# Changes to a minibinder against an HTH marR-type domain-containing protein

The target is an HTH marR-type domain-containing protein.

Target sequence: MASAKRKPTAGSSGELLVLEEFLPYRLSILSNRVSRAIAARYAKTFDLTIPEWRIIAVLGRRPGLTAKEVAEATEMDKVAVSRAVGKLVESRRVAARADRDDARRQILSLTAQGESVHARIAPIALESEQRLVAALDKREREQLDDLLDRLLDTAKGL

Starting binder sequence: SVTAEEARRAFQIYFYVDGASLGDFIEALERNESSLTPEERALYRRLDRLLDRYGDAAKPLFEELFEENPDVGQRLLAIFEAS

In silico complex, binder last:
Amino acid sequence: MASAKRKPTAGSSGELLVLEEFLPYRLSILSNRVSRAIAARYAKTFDLTIPEWRIIAVLGRRPGLTAKEVAEATEMDKVAVSRAVGKLVESRRVAARADRDDARRQILSLTAQGESVHARIAPIALESEQRLVAALDKREREQLDDLLDRLLDTAKGL
Amino acid sequence: SVTAEEARRAFQIYFYVDGASLGDFIEALERNESSLTPEERALYRRLDRLLDRYGDAAKPLFEELFEENPDVGQRLLAIFEAS
């Protein structure tokens, strides 16, 4: 029995959006599942949420950012960042200080406690990444890195 | 009434395709918390805890809650759209 053919209709109706084939959706699902899997390994032990860990991870490499700059660098939800910064300051894992050149800017950095948390979680995150990419060989990992960089650059123009 | 499948599809379009912010959605509900029905407030509080815990990684869990509570989820979206 021959399979039924379906003719796409241009100009009078849009193309069907098959969400499971839509790249932004697929990337979001992948990222969300990985983030929750990693969090299952640190959240209770360190009393941290995913947004809190991401802020610690960013500041561990790039201290001296504002909350806005953190949100921009990570593409995180601004509300989630604001709430997480507040909790990290309250728990003394992040320090906020006024910028000497603009007192309205709050500059964020890790405290000694925050740096200790970063050092203890980073191996968990890196090991989890290794398990994720184990299905890919070295060439595939390099290609993936290149493709991600190219898509990120293209996304700037959207 | 809204079916679970319709609620799932609406959630996917709104938050995955159109790029609506989970944080903006939750803050809109927070600003309107006193006017929420008991059922709406219960779902809002579950969603709020998920956002706190997971940030953007909460999207699949929000989706599941909308599927489980299709009519209430739709009413919460209407509050967001009006804000």
């Amino acid at each position: 029995m021959a399979s039924a053919k379906r003719k796409p209709t241009a100009g009078s109706s849009g193309e069907l959006l098959v969400l499971e084939e839509f790249l932004p959706y697929r990337l979001s699902i992948l990222s969300n599942r990985v983030s929750r899997a990693i969090a299952a390994r640190y959240a209770k032990t360190f009393d941290l949420t995913i947004p809190e860990w991401r802020i610690i991870a960013v500041l561990g490499r790039r201290p001296g950012l504002t909350a806005k700059e953190v949100a921009e660098a990570t593409e995180m939800d601004k509300v989630a960042v604001s709430r997480a910064v507040g909790k990290l300051v309250e728990s003394r894992r992040v320090a906020a200080r006024a910028d000497r050149d603009d007192a309205r800017r709050q500059i964020l950095s890790l405290t000694a406690q925050g740096e200790s948390v970063h050092a203890r979680i980073a191996p968990i995150a890196l090991e989890s990444e290794q398990r994720l990419v184990a299905a890919l060989d070295k060439r595939e990992r390099e290609q993936l890195d290149d493709l991600l960089d190219r898509l990120l650059d293209t996304a700037k123009g959207l | 009434s809204v079916t679970a499948e319709e609620a799932r599809r609406a959630f996917q379009i709104y938050f995955y395709v159109d790029g609506a912010s989970l944080g903006d959605f939750i803050e809109a509900l927070e600003r309107n918390e006193s006017s929420l029905t008991p059922e709406e407030r219960a779902l809002y509080r579950r969603l709020d805890r998920l956002l706190d815990r997971y940030g953007d990684a909460a999207k699949p869990l929000f989706e599941e809650l909308f599927e489980e509570n299709p009519d209430v989820g739709q009413r919460l979206l209407a509050i967001f759209e009006a804000s």

All structures and binding changes here come from a model's prediction of the interface, not from measurement.

## D56S

In silico, the affinity of the D56S candidate declines relative to the parent, the best design so far, so the starting design stays. Asp56, in binder helix 4, sits near the like-charged target Asp77. Serine might be expected to relieve that repulsion, but the candidate cannot be placed reliably on the target, and the contacts do not explain the decline.

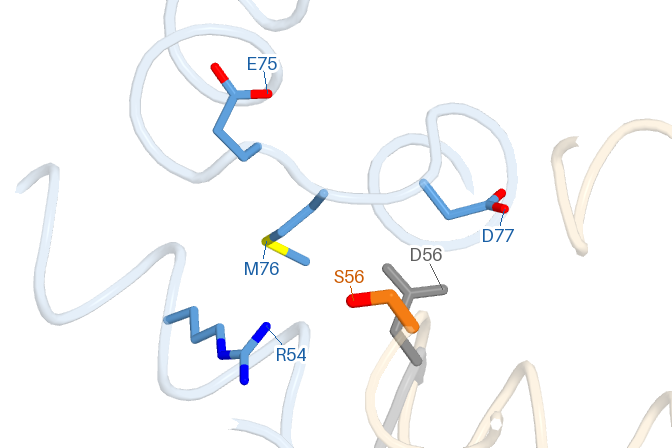
D56S near target Arg54, Glu75, Met76 and Asp77, with the old side chain in gray, the new one in orange and target residues in blue. Throughout, dashed lines are the polar contacts of just the one model drawn; the text follows the consensus of the predictions, so the two can differ.

## D56S+A57D

The predicted binding of D56S+A57D parallels that of the parent, and the pair is not kept. In helix 4, binder Ala57 rests against target Asn32 and hydrogen bonds through its backbone to target Arg36. Asp57 keeps both contacts and adds a hydrogen bond to target Ser35 and a salt bridge with target Arg54, while binder Ser56 only grazes the target. Since D56S alone is harmful, A57D appears to make up the loss, probably through these polar contacts.

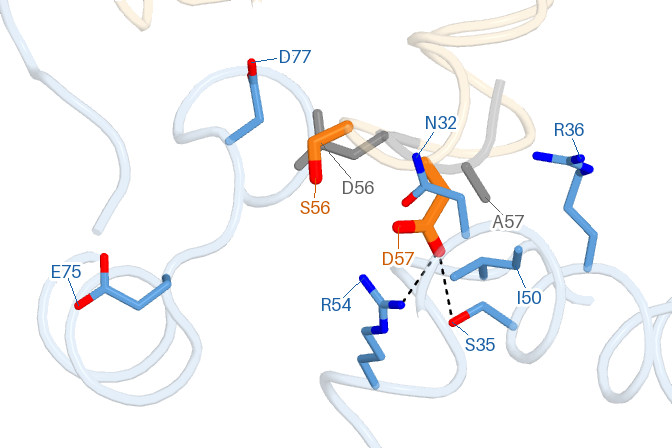
D56S+A57D with target Asn32, Ser35, Arg36, Arg54 and Asp77.

## R8D+D24F+A57H

With R8D+D24F+A57H, the candidate is predicted to rank far below the parent as a binder. In the parent, Arg8 in helix 1 and Asp24 in helix 2 only brush target Glu20 and Val79, respectively, while Ala57 lies against target Asn32. The candidate has no dependable docked arrangement. Histidine may crowd the site at binder position 57, and Asp8 may repel target Glu20, but the effects cannot be separated.

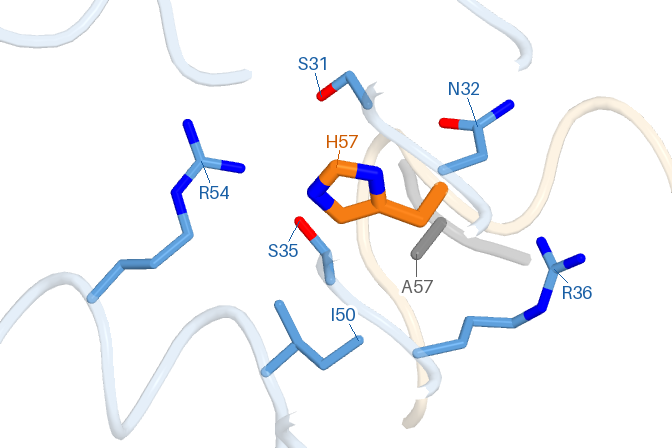
A57H among target Asn32, Ser35, Arg36, Ile50 and Arg54.

## L51D+Y54W

The computed affinity of L51D+Y54W falls steeply relative to the parent. Both positions are in binder helix 3, where Tyr54 packs against target Arg36 and Ile50, and Leu51 lightly touches target Pro51 and Arg83. The model cannot settle on a complex for this candidate. Tryptophan may be too large for the tyrosine's site, or aspartate may be poorly tolerated in place of a hydrophobic side chain.

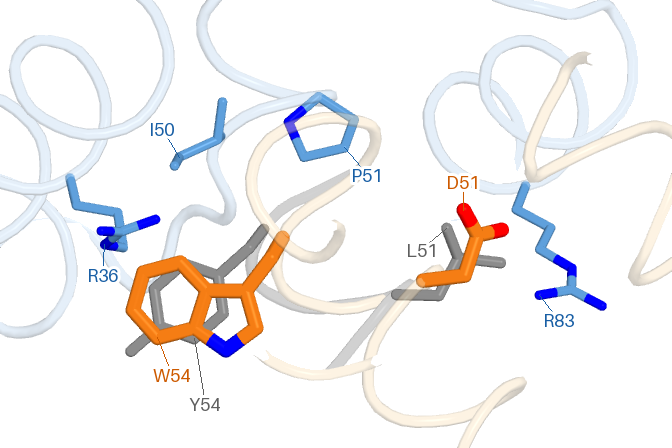
L51D+Y54W beside target Arg36, Ile50, Pro51 and Arg83.

## L22R

In modelled binding, L22R underperforms the parent by a wide margin. Leu22, in binder helix 2, makes only marginal contact with target Asp77. Arginine could in principle pair with that acid, yet the candidate's placement becomes uncertain. With so little direct contact to lose, one possible explanation is that the leucine supports the binder's own packing.

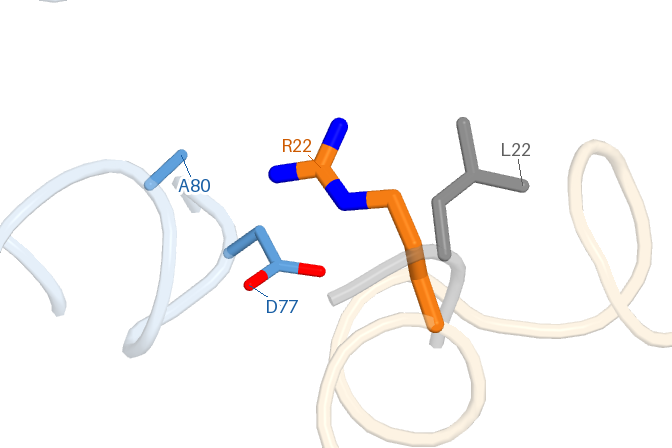
L22R, laid onto the parent's pose, near target Asp77 and Ala80.

## I79R

With I79R, the candidate is expected to bind about as well as the parent, which stays in place. Binder position 79, in helix 5, has no persistent contact with the target as either isoleucine or arginine. That probably explains why such a large shift in chemistry matters so little.

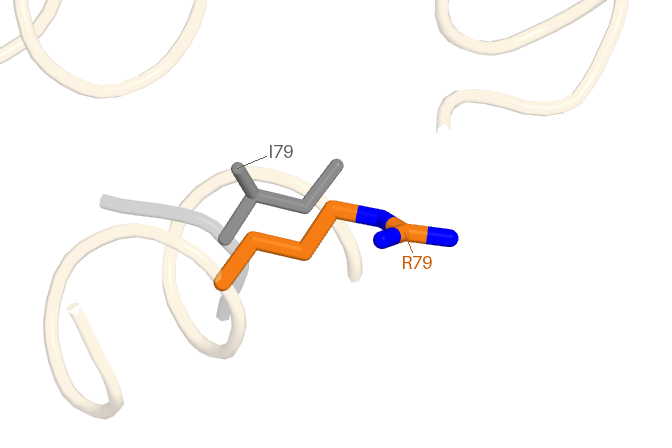
I79R, with no target residue close enough to be drawn.

## Y14N

In silico, the affinity of Y14N is on par with the parent's, and the change is not carried forward. Neither Tyr14 nor Asn14, in binder helix 1, engages the target consistently, so the aromatic ring seems dispensable in this parent.

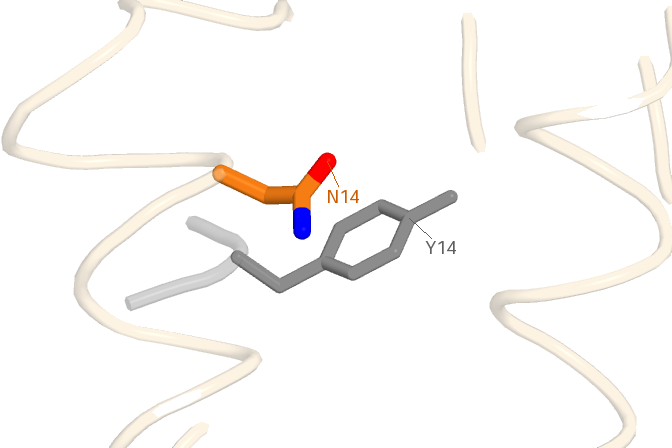
Y14N, with no target residue within drawing distance.

## R53Q

The R53Q candidate outperforms the parent in predicted binding and becomes the new parent. Binder position 53, in helix 3, forms a backbone-to-backbone hydrogen bond with target Ile50 both before and after the change, so the contacts do not account for the gain. Removing a positive charge may help against a target surface rich in arginine, though that is only an inference.

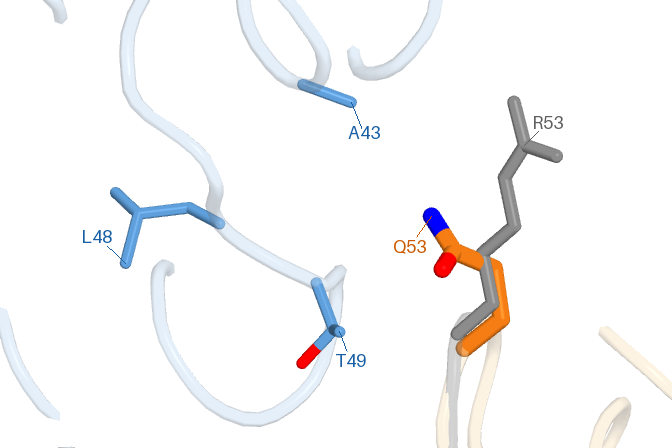
R53Q near target Ala43, Leu48 and Thr49.

## G23I

With G23I, the candidate is predicted to rank below the parent as a binder. Gly23, in binder helix 2, hydrogen bonds through its backbone to target Asp77. Isoleucine trades that bond for packing against target Asp77, Val79 and Arg83, and the salt bridge from binder Asp52 to target Arg83 disappears. The added bulk seems to cost more in polar contacts than it returns in packing.

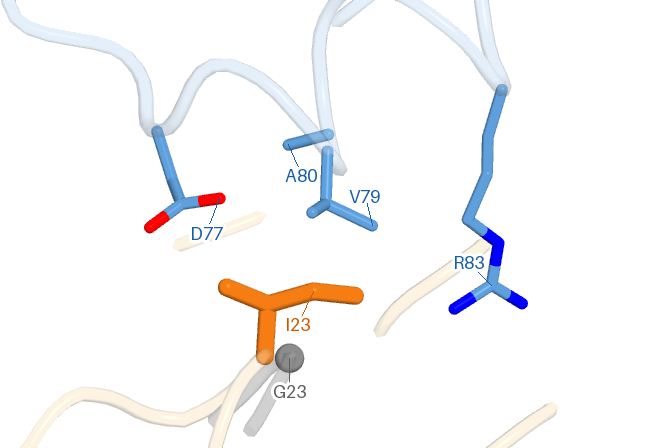
G23I with target Asp77, Val79, Ala80 and Arg83.

## I26A

The modelled affinity of I26A declines relative to the parent. Ile26, in binder helix 2, only skims target Arg83, and alanine does the same, so the contacts offer no clear cause. The larger hydrophobic side chain may help hold the binder's helices in position.

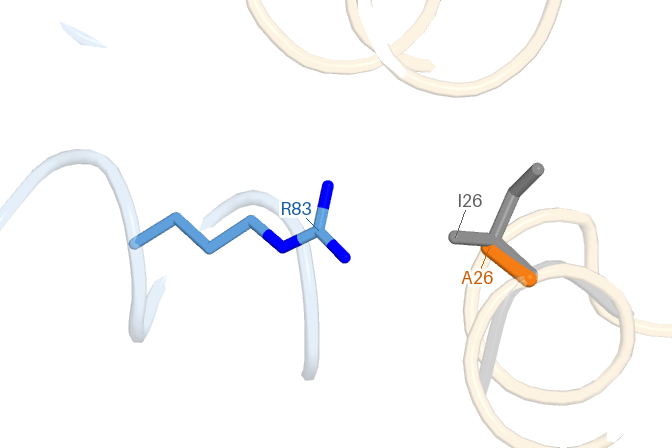
I26A near target Arg83.

## D52H+Q53S

In predicted binding, D52H+Q53S falls far short of the parent. In binder helix 3, Asp52 forms a salt bridge with target Arg83, and Gln53 makes the backbone hydrogen bond to target Ile50. No trustworthy complex emerges for the candidate. Losing the acid is a plausible cause, since serine could still make a backbone bond, but neither change is tested alone.

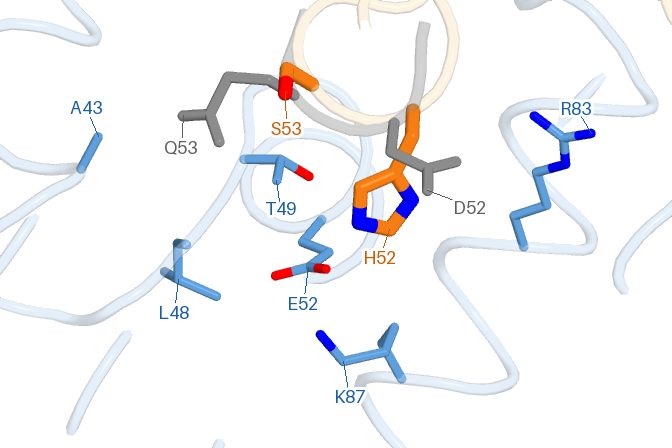
D52H+Q53S with target Leu48, Thr49, Glu52, Arg83 and Lys87.

## D48M+Y54R+E81V

With D48M+Y54R+E81V, the candidate is expected to bind far more weakly than the parent, and its position on the target is unresolved. In helix 3, the changes remove binder Asp48, which pairs with target Arg83, and put a positive charge where binder Tyr54 meets target Arg36 and Ile50. Either could plausibly do harm. Binder Glu81, in helix 5, has only a glancing contact with target Pro8 to lose.

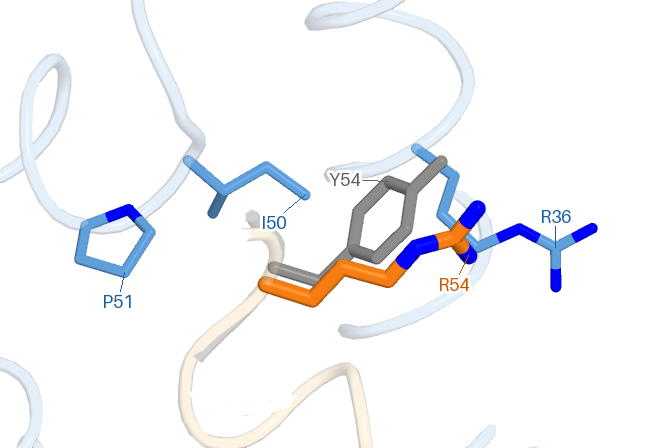
Y54R beside target Arg36, Ile50 and Pro51.

## A57D+P60D

In silico, the affinity of A57D+P60D improves greatly over the parent, and both helix 4 changes are carried forward alongside R53Q. Binder Asp57 retains the alanine's contacts with target Asn32 and Arg36, and adds packing on Ile50, a hydrogen bond to Ser35 and a salt bridge with Arg54 of the target. Where binder Pro60 simply rests on target Asn32, Asp60 hydrogen bonds to it, packs against target Ile29 and forms a salt bridge with target Arg36. Binder Glu63 also gains a hydrogen bond and packing with target Tyr25.

The acids appear well matched to this patch of arginines and hydrogen bond donors. The earlier D56S+A57D result supports a contribution from Asp57, but the share due to Asp60 is not isolated.

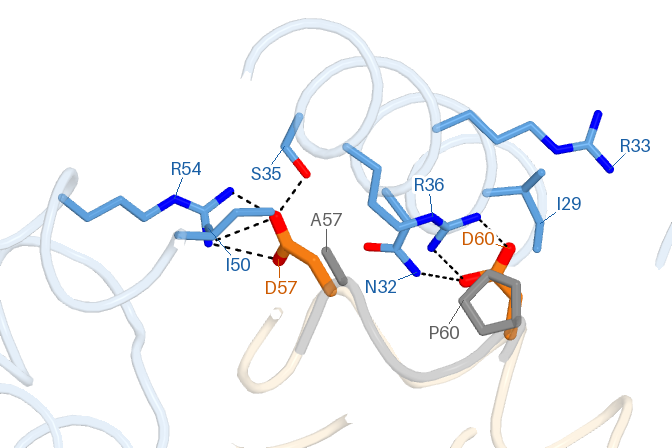
A57D+P60D among target Ile29, Asn32, Ser35, Arg36, Ile50 and Arg54.

## Y16F+L61F+E81H

The Y16F+L61F+E81H candidate markedly underperforms the parent in computed binding. Binder Phe16 in helix 1 and Phe61 in helix 4 preserve the packing on target Tyr25 and Arg36, respectively, but His81 gives up the contact that Glu81 makes with target Lys7 in this parent. The hydrogen bond from binder Glu63 to target Tyr25 also goes, as does the packing of binder Ile13 and Asp57 on target Pro8 and Ile50. These scattered losses may add up, though no single change can be blamed.

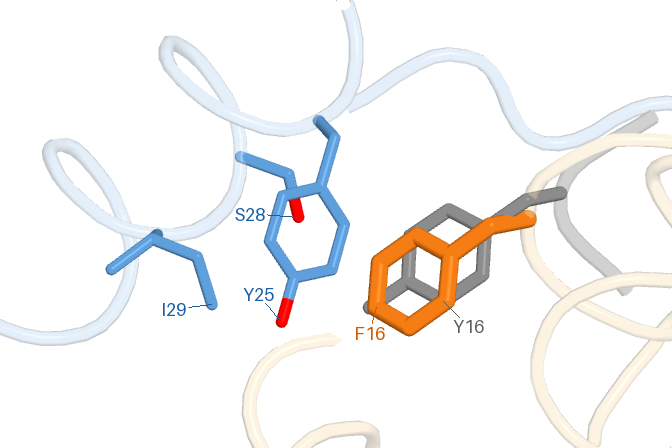
Y16F next to target Tyr25, Ser28 and Ile29.

## I13Y+F80Y+S83D

With I13Y+F80Y+S83D, the candidate is predicted to rank alongside the parent as a binder, and it is not adopted. In helix 1, binder Ile13 lies against target Pro8, whereas Tyr13 lies against target Arg6. Binder position 80, in helix 5, keeps its faint contact with target Lys5, and position 83, at the chain's end, loses a similar one. Exchanging contacts along the target's N-terminal stretch seems to have little net effect.

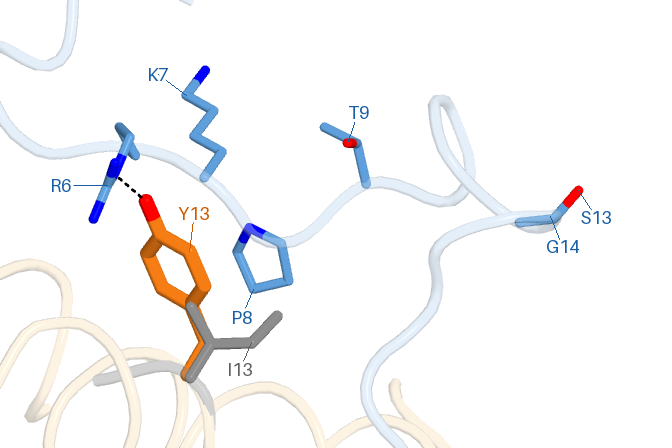
I13Y near target Arg6, Lys7, Pro8 and Thr9.

## R8Y+E63F

The computed affinity of R8Y+E63F drops relative to the parent. Binder Arg8, in helix 1, forms a salt bridge with target Glu20 in this parent, and binder Glu63, in helix 4, hydrogen bonds to target Tyr25. Both aromatic replacements settle against target Leu19 instead. Although binder Gln12 gains contacts with target Leu17, the new interactions apparently do not repay the lost polar pairs.

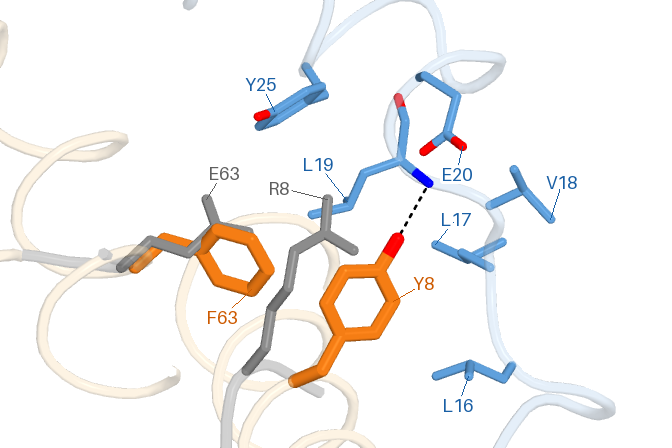
R8Y+E63F with target Leu17, Leu19, Glu20 and Tyr25.

## L51Y+Q53R+D56S

The L51Y+Q53R+D56S candidate outperforms the parent in predicted binding, and all three changes are kept. In helix 3, binder Leu51 scarcely reaches target Val79 and Arg83. Tyr51 packs against target Val79, Ala80 and Arg83, and hydrogen bonds to target Asp77 and the backbone of Ala80. Q53R restores the starting arginine and leaves the backbone bond to target Ile50 intact.

Binder Ser56 sheds the aspartate's charge clash with target Asp77, but also its packing and hydrogen bond there. Elsewhere, binder Ser21 loses its bond to that same residue, and binder Tyr14 gains contact with target Lys7. Tyr51 is a tempting explanation, since earlier single changes favor Asp56 and Gln53, but no candidate isolates it.

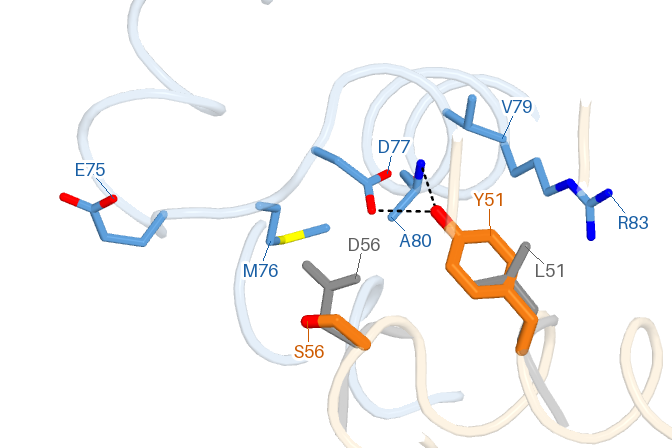
L51Y+D56S with target Asp77, Val79, Ala80 and Arg83.

## The resulting design

The best design overall carries L51Y+D56S+A57D+P60D relative to the start. It is predicted to bind far better than the starting design, and its interface is modelled with confidence.

Final binder sequence: SVTAEEARRAFQIYFYVDGASLGDFIEALERNESSLTPEERALYRRLDRLYDRYGSDAKDLFEELFEENPDVGQRLLAIFEAS

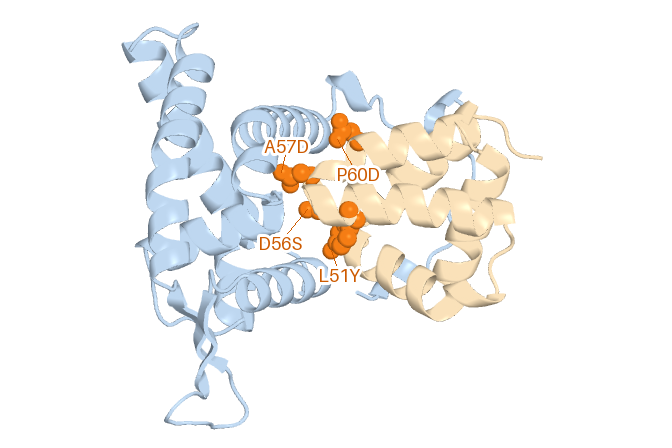
The whole final complex, with the target in pale blue, the binder in pale orange and side chains that differ from the start as orange spheres.

## What the target wants from a binder

The predictions favor acidic side chains on binder helices 3 and 4, facing the target's basic residues. Binder Asp57 and Asp60, which together bring the largest gain, pair with target Arg54 and Arg36 and hydrogen bond to target Ser35 and Asn32. Binder Asp48 and Asp52 pair with target Arg83, and Asp52 also reaches target Lys87.

Beside these acids, the favored design has tyrosines at binder position 54, against target Arg36 and Ile50, and at position 51, where a ring with a hydroxyl suits the mixed surface around target Asp77 and Ala80. Binder Arg8 and Glu63 add polar links to target Glu20 and Tyr25. Binder position 53 contacts the target through its backbone.

The predictions disfavor bulk in place of binder Gly23, arginine in place of Leu22, trimming Ile26 to alanine, and D56S on its own. Combinations that remove the binder's acid at 48 or 52, replace Tyr54, put histidine at 57 or make both 8 and 63 aromatic also fare worse, as does Y16F+L61F+E81H, although the individual causes remain uncertain. Extra packing is generally a poor trade in these models when it costs a salt bridge.